# Mutating a minibinder against ribosomal protein bS16

The target is the bacterial small ribosomal subunit protein bS16.

Target sequence: MAVKIRLQQTGSRNRRTYRVVVMDESKRRDGAVIEYVGFVNPLVKPQQVKIDKERMAYWKSKGALPTPGVAKLLG

Starting binder: SEEEELERSSNELWAEQFSLKVSLDHSEGKASKEQIKLGRKIERGVKELVELYKAMGGRNEPHIKDLLMMYRIVRRKLRAKGMSLSEIDFQ

The two are predicted to dock like this:
Amino acid sequence: MAVKIRLQQTGSRNRRTYRVVVMDESKRRDGAVIEYVGFVNPLVKPQQVKIDKERMAYWKSKGALPTPGVAKLLG
Amino acid sequence: SEEEELERSSNELWAEQFSLKVSLDHSEGKASKEQIKLGRKIERGVKELVELYKAMGGRNEPHIKDLLMMYRIVRRKLRAKGMSLSEIDFQ
């Protein structure tokens, strides 16, 4: 099974915020989250981005693949 | 609106829980005085917010599910460091 690091959308329409989550790709988007490793709040300026870099590095070392959306945030 | 304020509070509280999770993950030994204080603040806030949302006739919305999922994680990590928080469910 492929483990991905991806954005999980939350919040109401026009008030979206995002969690940065580690999860098994075989699960639906609202399936089991293995770990929360960050969040993005685009509702403030500049947008708030928090990422646990140590946990991110750990999961990448175990073969977890950041999705394009997450890679852009790390960029 | 009241729903927008509730959602904002839920996200702020979620962010506080994430901060505590990071702090716990990067420390050793029993919970520090500061971690205990933040844990109690979080417990009170989550309990109050869930009860307020129920009183408004709210459903188990995604932001409430996320709030409680993070609460369970923080509760487990604090318990491993010697501090117990109350169990909180939406029901």
């Amino acid at each position: 099974m492929a483990v991905k690091i991806r954005l999980q959308q939350t919040g109401s329409r026009n008030r979206r915020t995002y969690r940065v989550v580690v999860m098994d790709e075989s699960k639906r988007r609202d399936g089991a989250v293995i770990e929360y490793v960050g969040f993005v709040n685009p509702l403030v300026k500049p947008q708030q981005v928090k990422i646990d870099k140590e946990r991110m590095a750990y999961w990448k070392s175990k073969g977890a693949l950041p999705t394009p959306g997450v890679a852009k945030l790390l960029g | 609106s009241e729903e927008e304020e509730l959602e904002r509070s839920s996200n702020e509280l979620w962010a506080e829980q994430f901060s505590l999770k990071v702090s716990l993950d990067h420390s050793e030994g029993k919970a520090s005085k500061e971690q205990i204080k933040l844990g109690r603040k979080i417990e009170r806030g989550v309990k109050e917010l869930v009860e307020l949302y129920k009183a408004m006739g709210g459903r188990n919305e995604p932001h409430i599910k996320d709030l409680l999922m993070m609460y369970r994680i923080v509760r487990r990590k604090l318990r491993a460091k010697g501090m117990s928080l109350s169990e909180i469910d939406f029901q």

All structures and binding outcomes here come from computation, and none has been measured.

## Arg8 to Asp, Trp14 to Asp

Before these binder mutations are ordered, are they predicted to hurt binding? Yes, badly, so the starting design remains the template, the best design so far. The aspartates form salt bridges with target Arg15 and Arg19, but Trp14's packing against target Arg19 and Tyr36 disappears and the binder shifts. Charge pairing apparently cannot compensate.

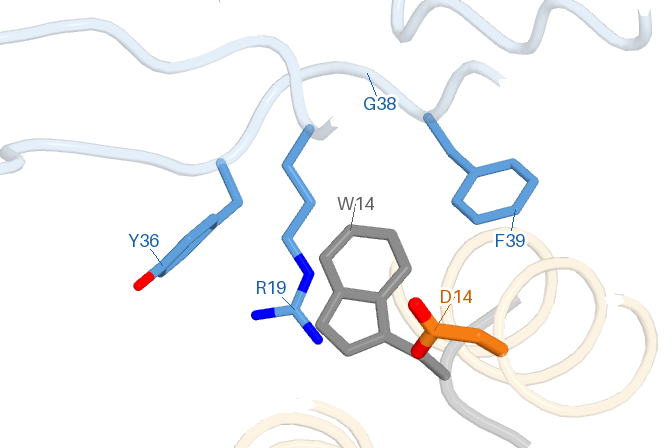
Trp14 to Asp, old side chain gray and new orange, with target Arg19, Tyr36 and Phe39 in blue. Here and below, any dashes link polar atoms that lie close in one sampled model; the text goes by what most predictions agree on, which may be fewer bonds.

## Ala15 to Ser, Ser19 to Asp, His63 to Val

Do these mutations compromise modelled recognition? No, it improves, and this candidate becomes the template. Ser15 still rests against target Phe39 and adds a hydrogen bond to target Lys50, while previously unengaged position 19 forms a salt bridge with that lysine. Position 63 only grazes the target, so engaging the lysine plausibly explains the gain.

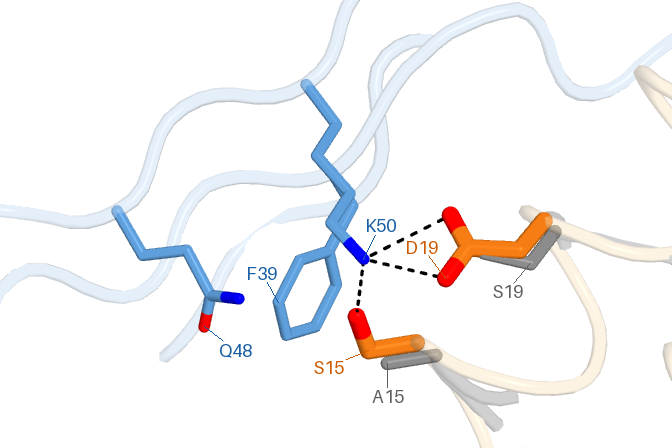
Ala15 to Ser and Ser19 to Asp, with target Phe39, Gln48 and Lys50.

## Ser10 to Ala, Glu51 to Lys, Pro62 to Ala

Is this candidate predicted to bind more strongly than the template? No, about equally, and the template stays. Positions 10 and 51 make no lasting contact, and Pro62 only brushes target Thr10, so the interface has little to lose.

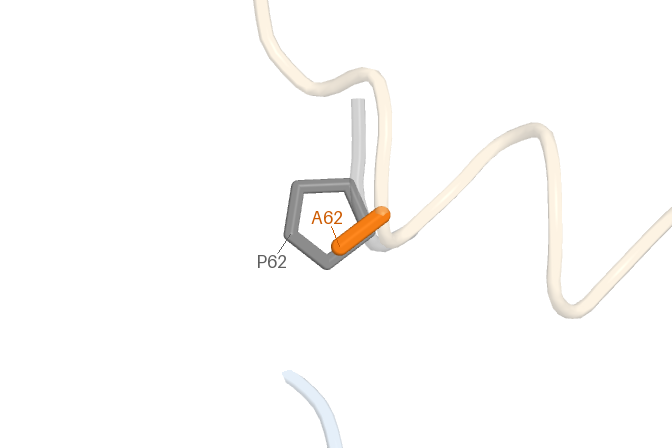
Pro62 to Ala, with no target residue near enough to draw.

## Glu4 to Trp, Val22 to Thr, His26 to Trp

Would these mutations likely loosen the binder's hold? Yes, the predicted hold weakens. Trp4 still lies against target Arg15, but Thr22 scarcely reaches target Asp52, and Trp26 loses histidine's hydrogen bond to target Glu54. Either loss could contribute.

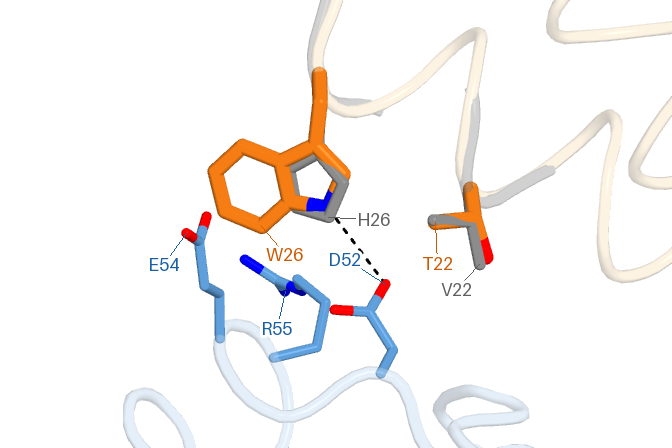
His26 to Trp and Val22 to Thr, with target Asp52, Glu54 and Arg55.

## Trp14 to Ala, Met56 to Asp

Before this pair is ordered, is binding expected to suffer? No, the effect is essentially neutral, and the template stays. Ala14 gives up target Arg19 and Tyr36 but keeps target Phe39, which binder Phe18 now also covers, perhaps compensating. Position 56 stays out of contact.

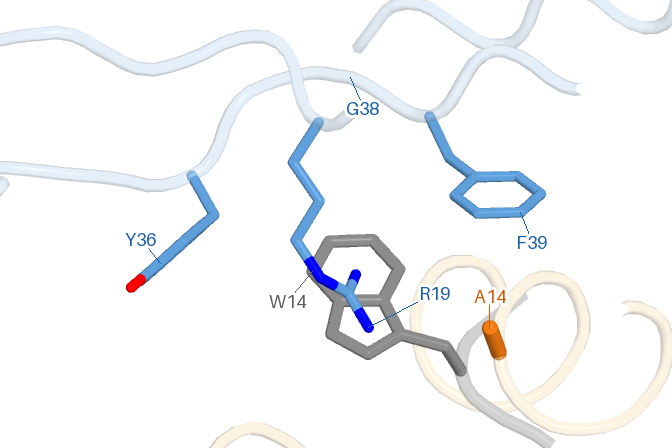
Trp14 to Ala, with target Arg19, Tyr36 and Phe39.

## Trp14 to Phe, His26 to Tyr

Do these aromatic swaps compromise recognition? Yes, predicted recognition declines. Both new rings keep their predecessors' partners, and new polar contacts appear elsewhere, so the contacts do not explain the decline.

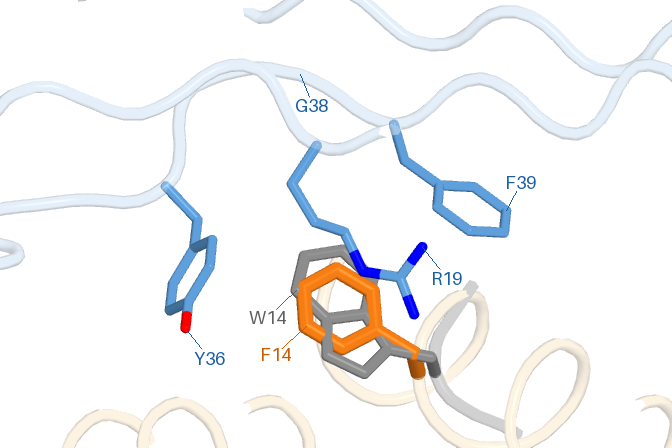
Trp14 to Phe, with target Arg19, Tyr36 and Phe39.

## Asn11 to Thr, Met69 to Arg

Is this candidate a stronger binder in the model? Yes, and it becomes the template. Position 11 trades hydrogen bonds to target Thr17 and Arg19 for packing against target Phe39 and Asn41, which may suit threonine's methyl group. Arg69 keeps methionine's contact with target Tyr36 and adds hydrogen bonds to it and to the backbone of target Asp30.

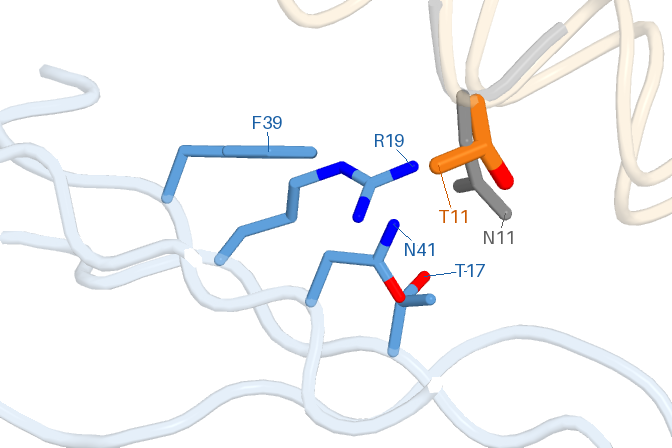
Asn11 to Thr, with target Thr17, Arg19, Phe39 and Asn41.

## Lys37 to Ala, Ile73 to Val

Would trimming these side chains loosen the hold? Probably not; the computed hold is similar, and the template stays. Position 37 has no stable partner, and the shorter Val73 still reaches target Tyr36.

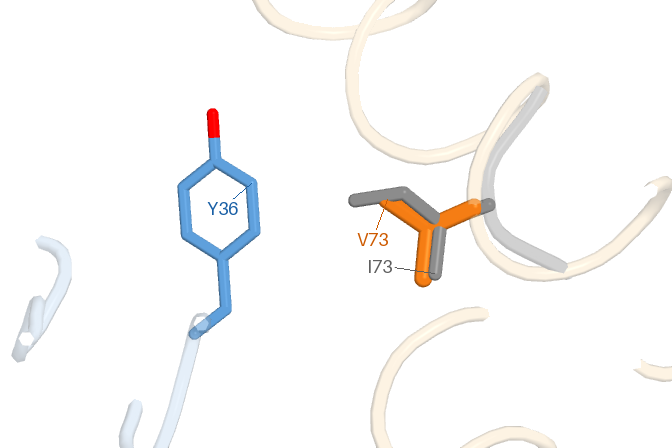
Ile73 to Val, with target Tyr36.

## Trp14 to Ala, Val22 to Thr, Pro62 to Ala

Before this trio is ordered, is it predicted to hurt binding? Yes, binding suffers. Ala14 loses target Arg19 and Tyr36, Thr22 draws back from target Asp52, and binder Thr11 leaves target Phe39. Position 62 stays out of contact, so thinner packing seems the likely cause.

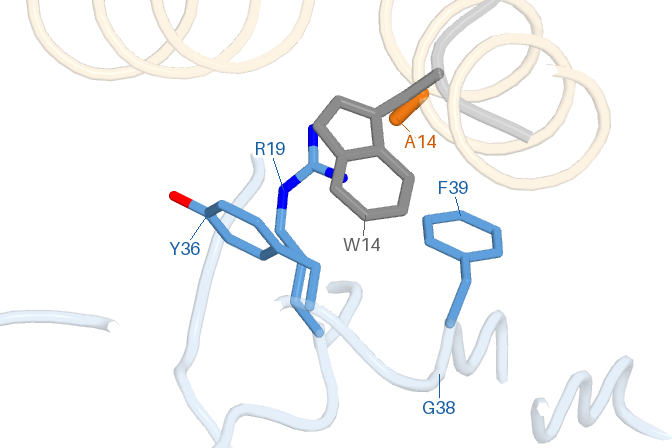
Trp14 to Ala, with target Arg19, Tyr36 and Phe39.

## Thr11 to Asn, Trp14 to Ala, Val22 to Thr

Does this combination compromise modelled recognition? Yes, severely. Thr22 keeps its contact with target Asp52 here, but Ala14 again loses the large ring's reach, and Asn11 only skims target Phe39 and Asn41. Losses on neighboring helical turns may compound each other.

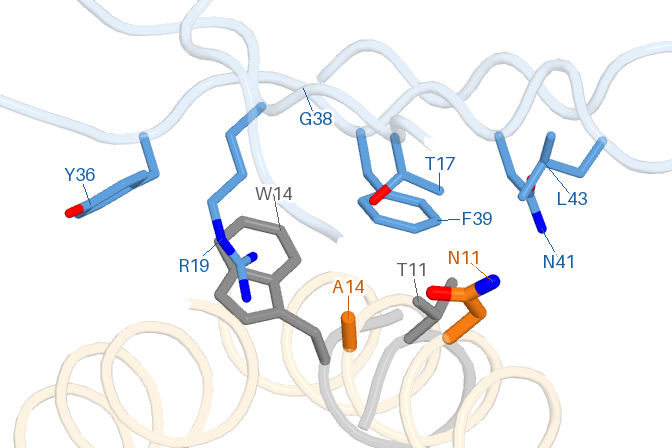
Trp14 to Ala and Thr11 to Asn, with target Arg19, Tyr36, Phe39 and Asn41.

## Ser15 to Gln, Val22 to Ser, Met83 to Gly

Is this candidate expected to bind more strongly? No, far more weakly. Gln15 loses serine's hydrogen bond to target Lys50, and Ser22 replaces packing against target Asp52 with a hydrogen bond. Gly83 makes no lasting contact but could loosen its loop, so the cause remains uncertain.

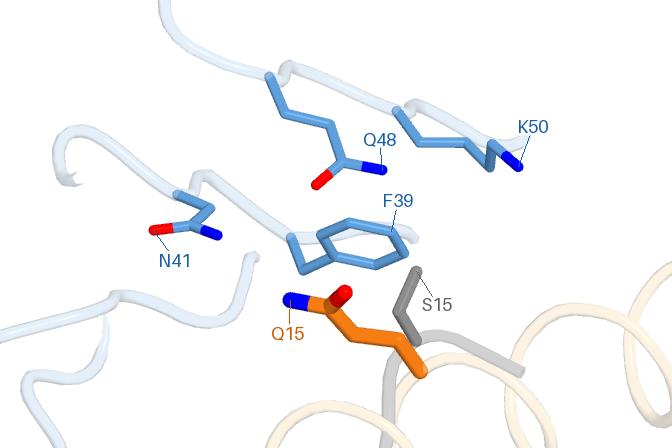
Ser15 to Gln, with target Phe39 and Lys50.

## Glu4 to Gln, Glu7 to Ser, Val22 to Ala

Would these mutations likely compromise the hold? Yes, it is predicted to weaken. Both salt bridges to target Arg15 vanish, as do Glu7's hydrogen bonds to target Ser12, and little Ala22 hardly meets target Asp52. Neutral side chains probably suit the arginine less well than acids do.

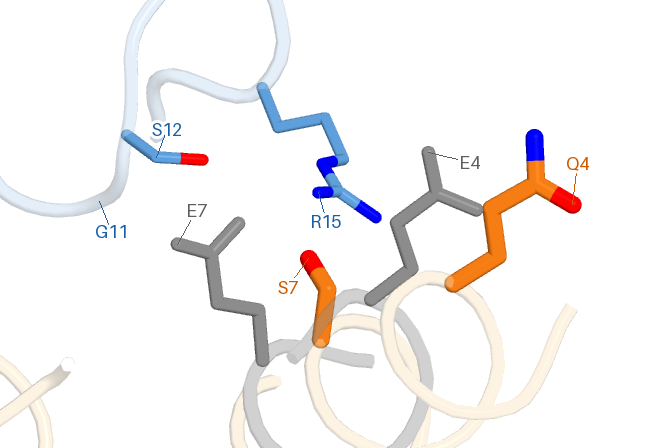
Glu7 to Ser and Glu4 to Gln, with target Gly11, Ser12 and Arg15.

## Trp14 to Ala, Ser84 to Asp

Before these go on an order sheet, are they expected to hurt binding? Yes, it suffers. Position 84 is off the interface, which points to Ala14 and its lost packing. Binder Thr11 and Arg69 also stop packing against target Phe39 and Tyr36, respectively. Their apparent reliance on Trp14 may explain why the earlier template, which lacks them, tolerates alanine.

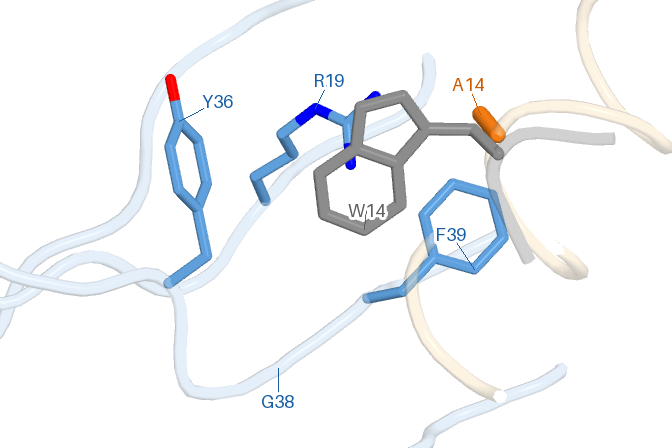
Trp14 to Ala, with target Arg19, Tyr36 and Phe39.

## Trp14 to Asp, Ser15 to Gln, His26 to Asn

Do these mutations impair predicted recognition? Yes, greatly. Asp14 exchanges all of tryptophan's packing for a salt bridge to target Arg19, Gln15 loses target Lys50, and Asn26 drops the hydrogen bonds to target Asp52 and Glu54. The damage is probably spread along the first helix.

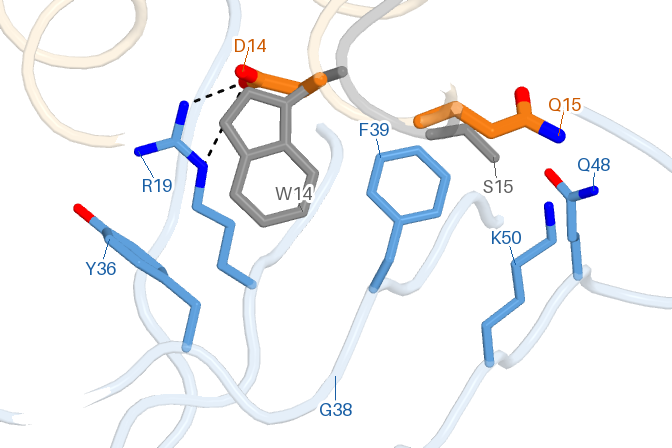
Trp14 to Asp and Ser15 to Gln, with target Arg19, Tyr36, Phe39 and Lys50.

## Trp14 to Ala, Val22 to Thr

Does this pair make a stronger predicted binder? No, a weaker one. Packing against target Arg19, Tyr36 and Asp52 again fades. The result resembles that of the candidate that also carries Pro62 to Ala, suggesting that the proline matters little.

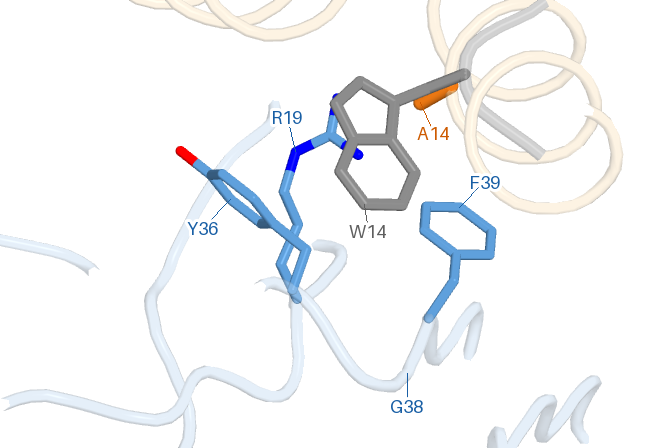
Trp14 to Ala, with target Arg19, Tyr36 and Phe39.

## Asp19 to Asn, Val22 to Trp, Arg69 to Glu

Would this trio likely loosen the modelled hold? Yes, sharply. Asn19 reduces the salt bridge with target Lys50 to a hydrogen bond. Bulky Trp22 presses against that lysine, perhaps explaining why binder Ser15 and Phe18 lose it. Glu69 forfeits the bond to the backbone of target Asp30, whose charge may also repel it.

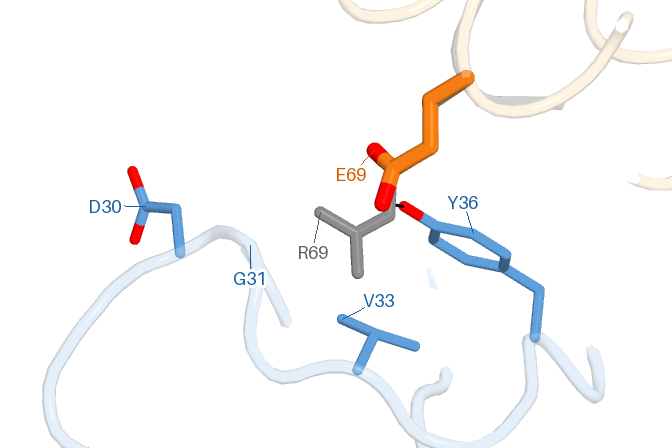
Arg69 to Glu, with target Asp30 and Tyr36.

## Trp14 to Asp, Val22 to Thr, Arg69 to Met

Before this candidate is ordered, is binding predicted to suffer? Yes, heavily. Asp14 pairs with target Arg19, but neither it nor Met69 holds target Tyr36, and Thr22 only grazes target Asp52. Uncovering the tyrosine is plausibly a major cost.

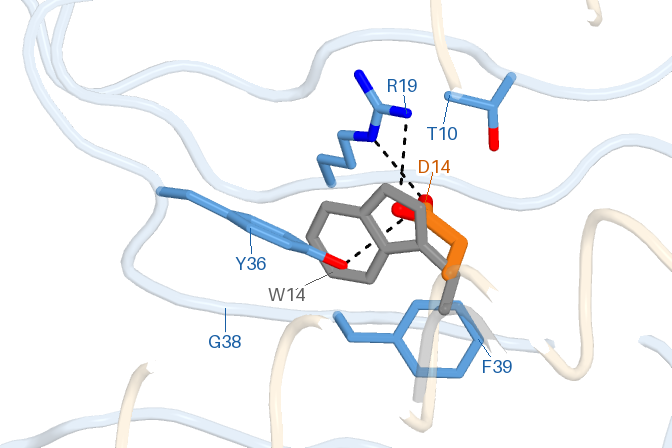
Trp14 to Asp, with target Arg19, Tyr36 and Phe39.

## Phe18 to Arg, His26 to Tyr, Asn60 to Asp

Do these mutations compromise computed recognition? Yes, drastically. The binder can no longer be placed reliably, so its new contacts are unknown. In the template, Phe18 lies against target Val37, Gly38 and Lys50, where a positive arginine would probably fit poorly, though the other mutations may contribute.

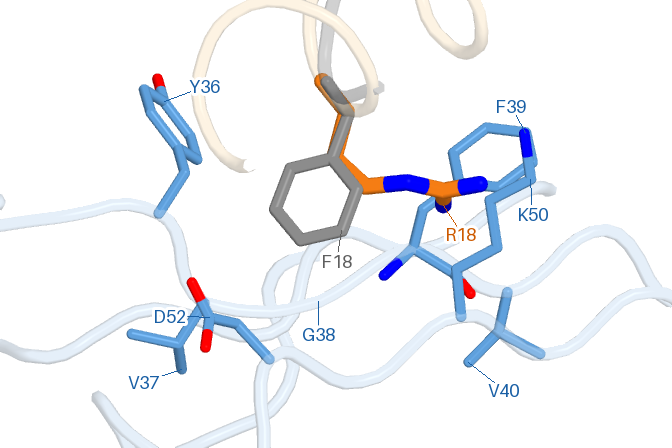
Phe18 to Arg, overlaid on the template's pose, with target Val37, Gly38 and Lys50.

## Glu7 to Lys, Asp19 to Ser, Ile73 to Val

Is this candidate predicted to bind more tightly than the template? No, far more weakly. Lys7 and Ser19 still make hydrogen bonds, but the salt bridges to target Arg15 and Lys50 are gone, and Val73 loses target Tyr36. Since an earlier candidate tolerates Val73, the charge changes are the likelier cause.

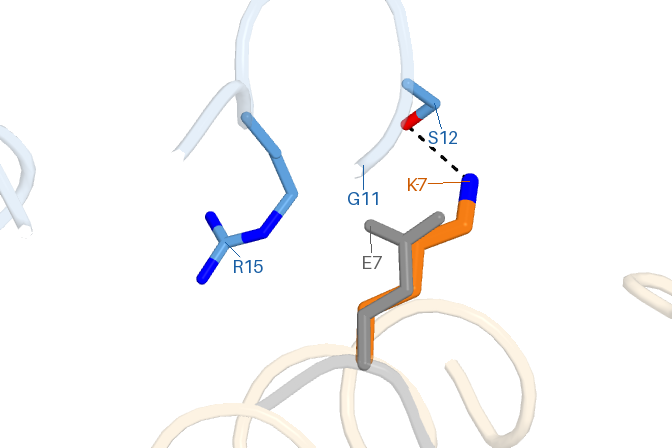
Glu7 to Lys, with target Gly11, Ser12 and Arg15.

## What the predictions favor

The best design overall carries Asn11 to Thr, Ala15 to Ser, Ser19 to Asp, His63 to Val and Met69 to Arg.

Final binder: SEEEELERSSTELWSEQFDLKVSLDHSEGKASKEQIKLGRKIERGVKELVELYKAMGGRNEPVIKDLLRMYRIVRRKLRAKGMSLSEIDFQ

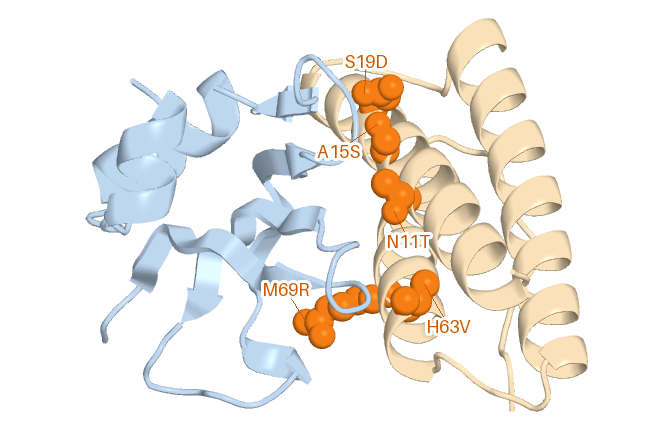
The final complex, target pale blue and binder pale orange, with mutated side chains as orange spheres.

The predictions favor an aromatic center on the binder's first helix, with Trp14 against target Arg19, Tyr36 and Phe39, and Phe18 over target Val37 and Gly38. Beside it, Thr11 outperforms asparagine, at least alongside Ala14 and Thr22.

Around this center, they favor acids at binder positions 4 and 7 for target Arg15, small polar Ser15 and acidic Asp19 for target Lys50, compact Val22 for target Asp52, and hydrogen-bonding His26 for target Asp52 and Glu54. From the third helix, Arg69 reaches target Asp30 and Tyr36, while an aliphatic residue at 73 helps cover the tyrosine.

Although mostly tested in combination, the changes to avoid appear to be charging the aromatic center, shrinking Trp14, removing or reversing the paired acids, and replacing Ser15, Val22, His26 or Arg69.